Nanobody designs against a Gordonia leucine rich repeat variant

A phenylalanine projects from a helix at the binding site of this target, a leucine rich repeat variant from Gordonia. The site mixes such hydrophobic side chains with many arginines and lysines.

Target sequence: MITSLSEYESLLNSDDLEDRHRVARDSAPAEVWLRIISEVPEYRAFVVQNKTLPLDVLRILAQDVDRDVRFTVAMRRAAAKDETIARLLASDSDAGVRAALAKNPKLDQTVLQQLARDEDEWVRECAQDSLARRAQSSS

Starting nanobody: QVQLQESGGGLVQPGGSLRLSCAASGDVSRIYLMGWYRQSPGKQRELVATILSDGDTDHVYSVKGRFTISRENAKNAWYLQMNSLKPEDTGVYYCHALLGKGTHSWGQGTQVTVSS

All structures and binding changes here are computed predictions, with nothing measured at the bench. Numbering is sequential along each chain and follows no antibody scheme.

At the start, binder Tyr32 (CDR1) and Leu98 (CDR3) rest on that phenylalanine, target Phe46. Binder Asp56 and Asp58 (CDR2) form salt bridges with target Lys51 and Arg76, while the framework covers target Phe71, Met75 and Lys103. Each design is made from and compared with the baseline, the best design so far.

Design 1. The binder with Tyr32 to Arg (CDR1) and Gly102 to Arg (CDR3) is predicted to underperform the starting baseline. Tyr32 lies against target Leu12, Val23, Phe46 and Gln49, while Gly102 only grazes target Glu42 and Phe46. The variant cannot be placed reliably. A charge probably suits the tyrosine's largely hydrophobic patch poorly, but the mutations are not separated.

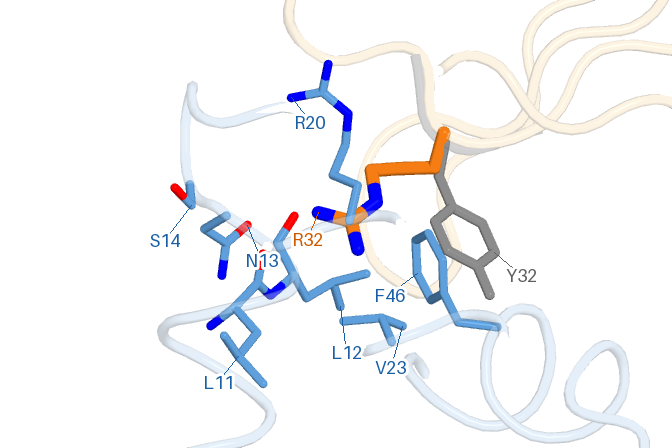
Tyr32 to Arg, overlaid on the earlier pose, with the old side chain gray, the new one orange and target residues, including Leu12, Val23 and Phe46, blue. Only one of the repeated predictions is pictured each time, with dashes for its possible hydrogen bonds; the discussion ignores those that don't recur across predictions.

Design 2. Ser53 to Pro, in CDR2, is computed to be highly favorable for binding. Serine only brushes target Leu17, Arg20 and His21, whereas proline packs against Arg20 and makes a backbone hydrogen bond to His21. Its ring may hold the loop in a shape that fits this helix. This design becomes the baseline.

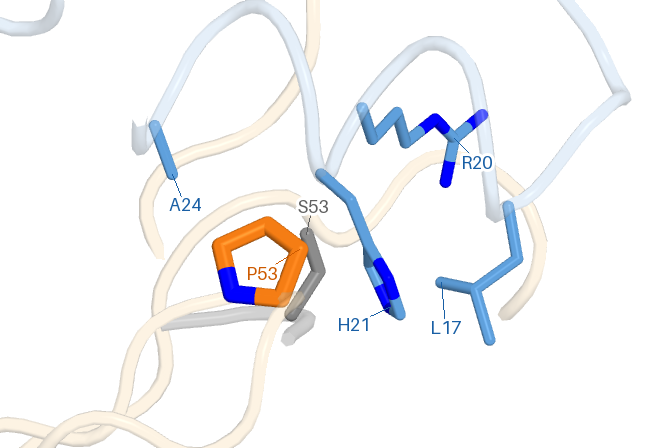
Ser53 to Pro beside target Leu17, Arg20, His21 and Ala24.

Design 3. The variant with Leu52 to Val (CDR2) and Gly100 to Thr (CDR3) is expected to bind much more strongly than the baseline. Valine keeps leucine's contact with target Ala24 but gives up Gln49. Threonine rests on target Leu12 and Arg20, where glycine merely skimmed Phe46. Binder Arg30 gains a salt bridge to target Asp15 and a hydrogen bond to the Asn13 backbone, though it nears the like-charged Arg20. Binder Asp54 loses its salt bridge to target Arg25. The gains plausibly outweigh the losses, and both mutations enter the baseline with no way to divide the credit.

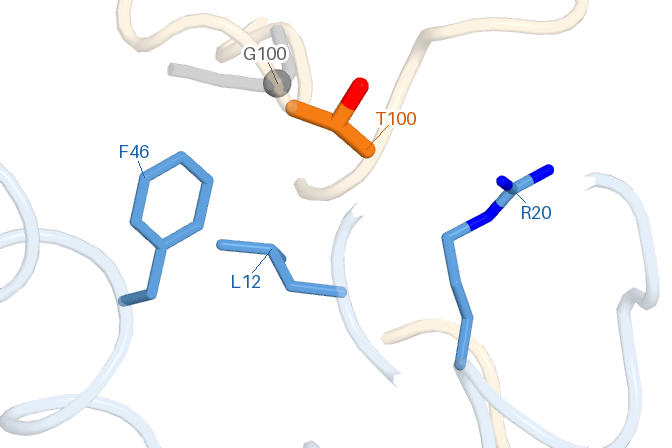
Gly100 to Thr with target Leu12, Arg20 and Phe46.

Design 4. Predicted annotation for Pro53 to Lys with Asp58 to Lys, both in CDR2: strongly affinity-reducing. The pair removes the proline lying on target Arg20 and His21 and the acid paired with target Arg76. No dependable pose emerges, so repulsion between the lysines and these arginines is only an inference. The baseline stays.

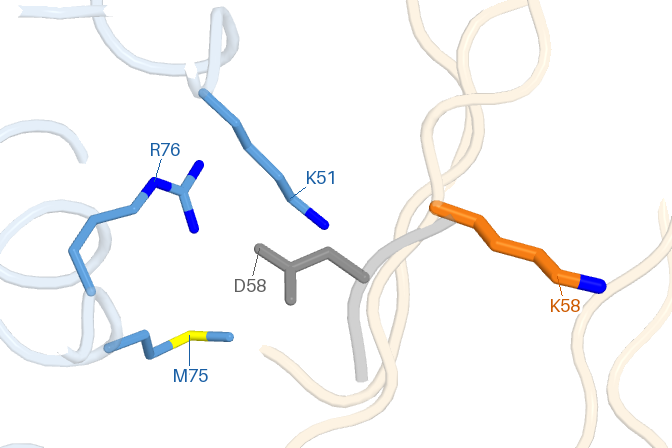
Asp58 to Lys, overlaid on the earlier pose, near target Lys51, Met75 and Arg76.

Design 5. The binder with Arg30 to Ala (CDR1) and Pro53 to Leu falls far below the baseline in predicted binding. Alanine loses the links to target Asn13 and Asp15. Leucine touches target Leu17 and Arg20 and keeps the backbone bond to His21, but no longer packs against that histidine, and binder Val52 leaves target Ala24. Either mutation could be responsible, and neither is kept.

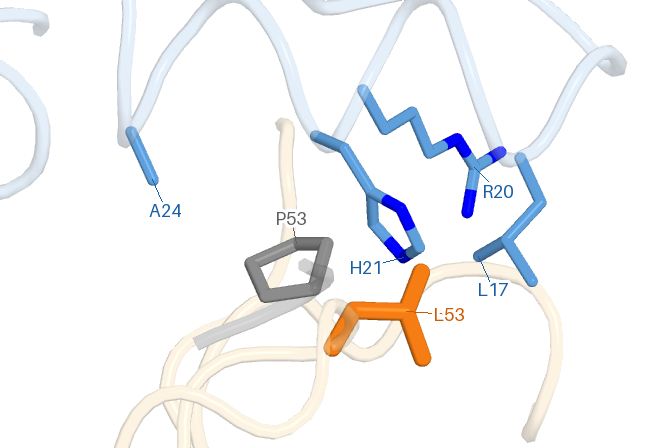
Pro53 to Leu among target Leu17, Arg20, His21 and Ala24.

Design 6. Ser29 to Gly (CDR1) with Val52 to Ser is modelled as very unfavorable for binding. Position 29 retains its backbone hydrogen bond to target Arg20, and binder Ile31 adds another. However, Ser52 hardly reaches target Ala24, binder Pro53 stops packing against target His21, and binder Thr57 loses its backbone bond to target Lys51. CDR2 may need valine's hydrophobic support, although glycine could also loosen CDR1. Both are dropped.

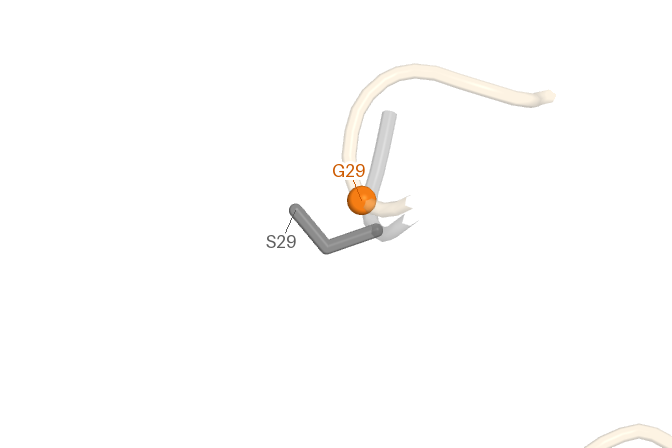
Ser29 to Gly, with no target residue near enough to draw.

Design 7. The variant with Tyr32 to Asp and Asp54 to Tyr (CDR2) is expected to bind far more weakly than the baseline. In the baseline, Tyr32 covers target Leu12, Val23 and Phe46 and hydrogen-bonds to the Ala24 backbone, while Asp54 sits against target His21 and Ala24. The variant's placement is uncertain. Burying a carboxylate at 32 or crowding position 54 could each be costly. The baseline stands.

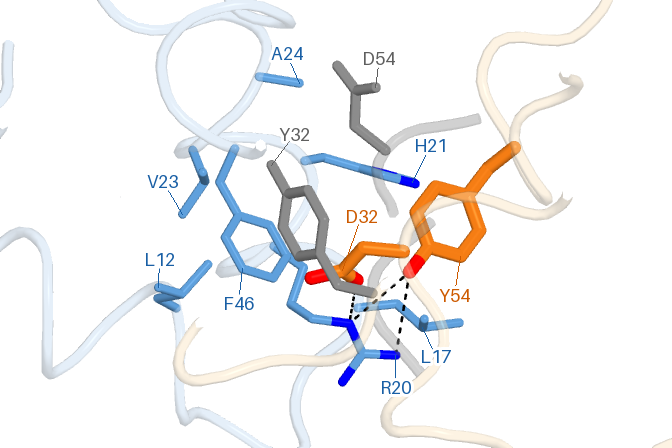
Tyr32 to Asp and Asp54 to Tyr, with target residues including Leu12, His21, Val23, Ala24 and Phe46.

Design 8. Computed annotation for Pro53 to Leu with Gly102 to Val: sharply affinity-reducing. Valine picks up packing against target Glu42, Tyr43 and Phe46. Leucine contacts target Leu17, Arg20 and His21 but lacks proline's backbone hydrogen bond, and binder Asp56 loses its salt bridge to target Lys51. Extra packing apparently cannot offset a disturbed CDR2, though valine may itself do harm. Neither is retained.

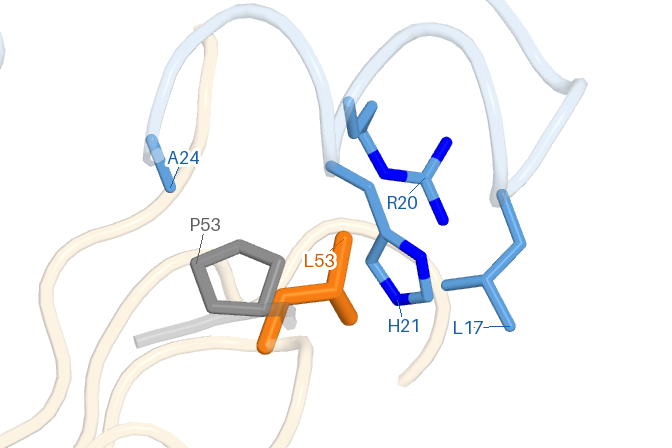
Pro53 to Leu facing target Leu17, Arg20, His21 and Ala24.

Design 9. The binder with Thr100 to Ile roughly matches the baseline in predicted binding. Isoleucine, β-branched like threonine, meets the same target residues, Leu12 and Arg20, so the hydroxyl seems dispensable. Binder Arg30 loses its bonds to target Asn13 and Asp15, which suggests that these are not essential either. Threonine stays.

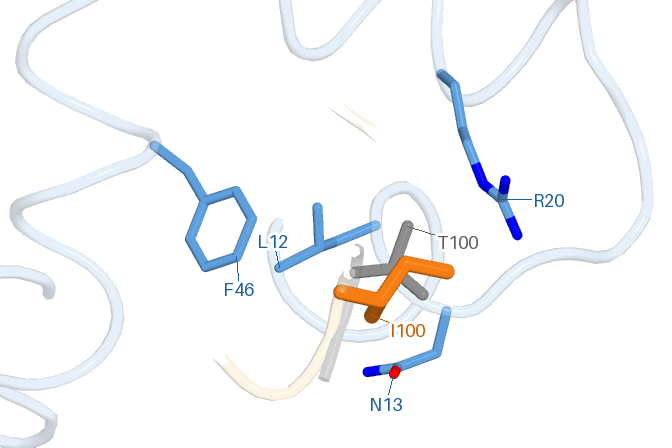
Thr100 to Ile with target Leu12, Asn13, Arg20 and Phe46.

Design 10. Tyr32 to Pro is predicted to be highly unfavorable for binding. No trustworthy pose remains. Proline has neither the aromatic surface that covers target Leu12, Val23 and Phe46 nor a hydrogen-bond donor for the Ala24 backbone, and it may also distort CDR1. Tyrosine is retained.

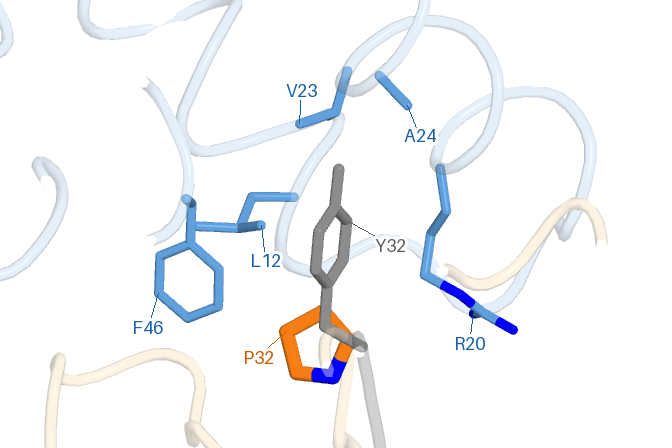
Tyr32 to Pro near target Leu12, Val23, Ala24 and Phe46.

Design 11. The Asp54 to Gln variant is expected to show much weaker binding than the baseline. Glutamine stays on target His21, adds a backbone hydrogen bond to it and trades Ala24 for Arg25, while binder Tyr61 slips off target Lys103. These contacts do not readily explain so large a drop. A short, negative side chain may suit this basic helix better. Aspartate stays.

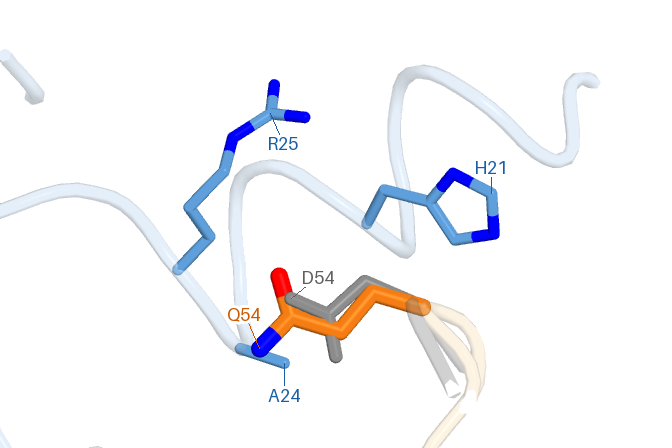
Asp54 to Gln beside target His21, Ala24 and Arg25.

Design 12. Modelled annotation for Pro53 to Tyr with Leu99 to Ser (CDR3): strongly affinity-reducing. Tyrosine rests only on target Leu17, abandoning Arg20 and His21, and the salt bridge from binder Asp56 to target Lys51 disappears. Position 99 scarcely meets target Phe46 in either form. The bulky tyrosine is the likelier cause, though it is not tested alone. Both are discarded.

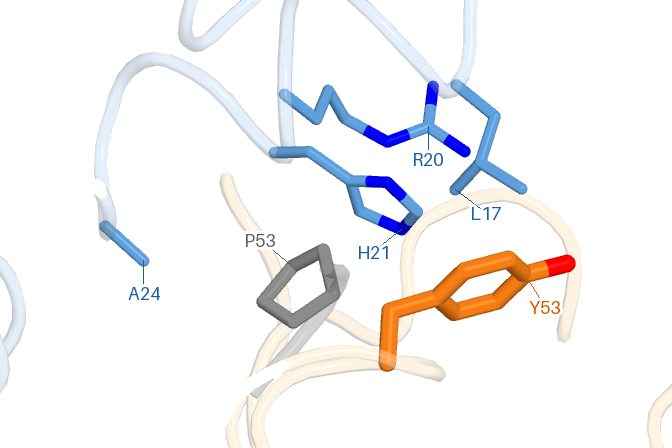
Pro53 to Tyr with target Leu17, Arg20, His21 and Ala24.

Design 13. The binder with Thr100 to Phe is computed to underperform the baseline by a wide margin. The ring keeps target Leu12 and Arg20 and reaches Phe46, but binder Tyr32 loses contact with target Leu12. Binder Arg30 also releases target Asn13 and Asp15. Since isoleucine tolerates that same release, crowding of Tyr32 is the more plausible explanation. The baseline is unchanged.

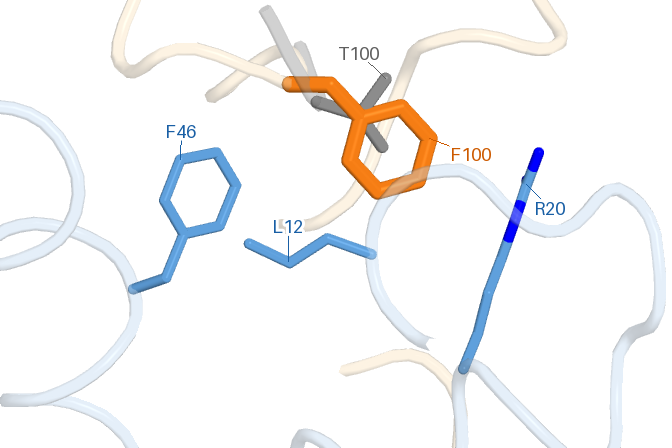
Thr100 to Phe among target Leu12, Arg20 and Phe46.

Design 14. Leu98 to Lys is very unfavorable for predicted binding. Leucine lies across target Ala45 and Phe46, whereas lysine keeps only Phe46, and binder Pro53 loses its packing against target His21. A charged amine is probably expensive to desolvate on this nonpolar surface. Leucine stays.

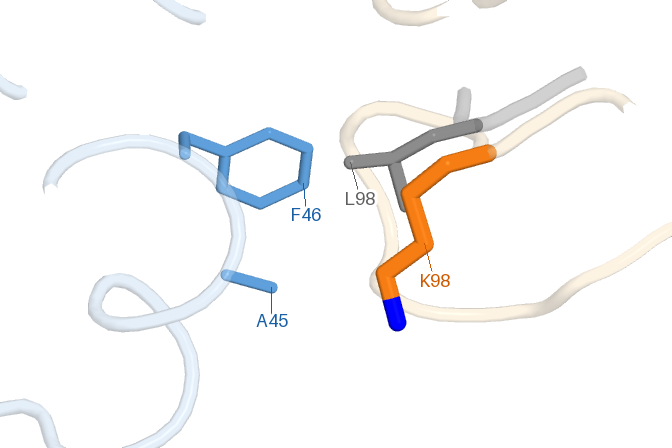
Leu98 to Lys next to target Ala45 and Phe46.

Design 15. The variant with Ser29 to Ile and Asp54 to Glu is expected to bind much more weakly than the baseline. Position 29 keeps its backbone bond to target Arg20, and glutamate holds target His21 but loses Ala24. Binder Val60 gains target Met75, but binder Arg30 loses its bond to target Asn13, and binder Pro53 and Thr100 stop packing against target His21 and Leu12, respectively. Length may matter at 54 as well as charge, although Ile29 could contribute. Neither is kept.

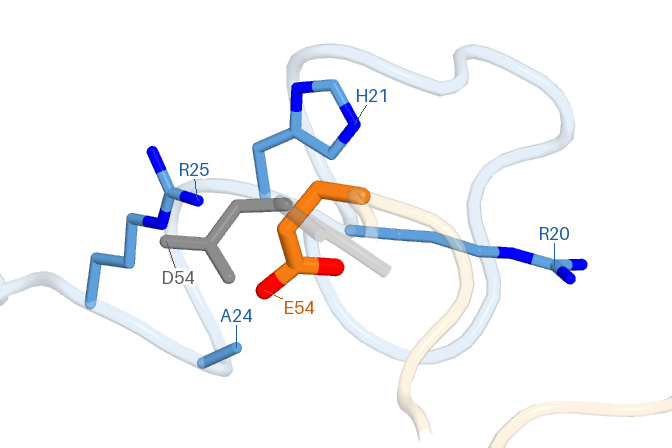
Asp54 to Glu with target Arg20, His21, Ala24 and Arg25.

Design 16. Predicted annotation for Leu33 to Ser (CDR1) with Leu99 to Phe: affinity-enhancing. Serine replaces leucine's packing against target Gln49 with a hydrogen bond, a natural match for an amide. Phe99, like leucine, only grazes target Phe46. Binder Pro53 gains target Ala24, while framework Lys43 loses a salt bridge to target Glu125 and framework Glu46 leaves target Trp122. The contacts point toward serine, but the mutations are not separated. Both join the baseline.

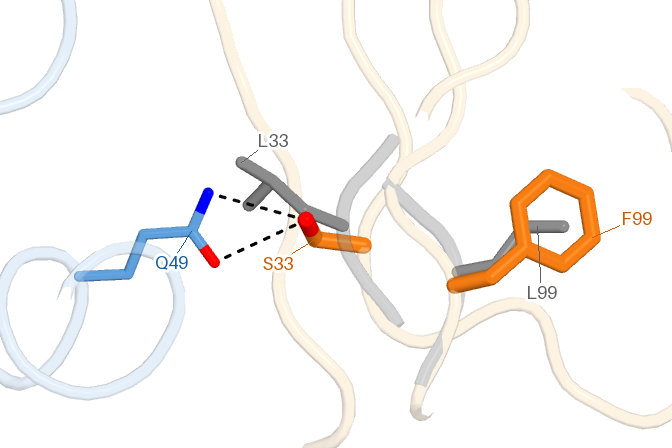
Leu33 to Ser and Leu99 to Phe, with target Gln49.

Design 17. The binder with Ser33 to Gly is predicted to fall far short of the baseline. The hydrogen bond to target Gln49 vanishes, glycine finds no lasting contact, and binder Pro53 withdraws from target Ala24. This supports a role for the serine hydroxyl, although added flexibility may also count. Serine stays.

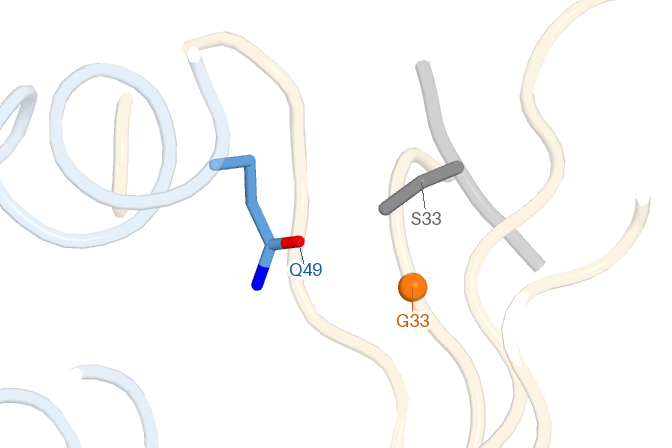
Ser33 to Gly beside target Gln49.

Design 16 is the best overall, with predicted binding far above the start and a confidently modelled interface. It carries Leu33 to Ser, Leu52 to Val, Ser53 to Pro, Leu99 to Phe and Gly100 to Thr.

Final nanobody: QVQLQESGGGLVQPGGSLRLSCAASGDVSRIYSMGWYRQSPGKQRELVATIVPDGDTDHVYSVKGRFTISRENAKNAWYLQMNSLKPEDTGVYYCHALFTKGTHSWGQGTQVTVSS

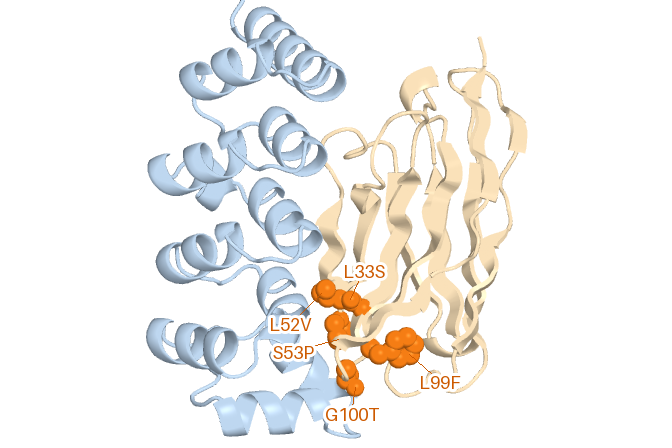
The whole final complex, with the target pale blue, the binder pale orange and side chains that differ from the start as orange spheres.

Against this target, the predictions favor hydrophobic cover around its Leu12 and Phe46: an aromatic Tyr32, an aliphatic Leu98 and a β-branched threonine or isoleucine at binder position 100. Along the target helix from Arg20 to Ala24, they favor a compact CDR2 with proline at 53, a short acid at 54 and probably a small hydrophobic residue at 52. A small hydrogen-bonding side chain at binder position 33 suits target Gln49.

The best design also keeps Asp56 and Asp58 paired with target Lys51 and Arg76, and framework Glu46, Leu47 and Tyr61 over target Phe71, Met75 and Lys103, though none of these is tested alone. The predictions disfavor charge on the hydrophobic patch, an aromatic ring at 100, longer side chains at 54, glycine at 33 and every tested variant that gives up Pro53.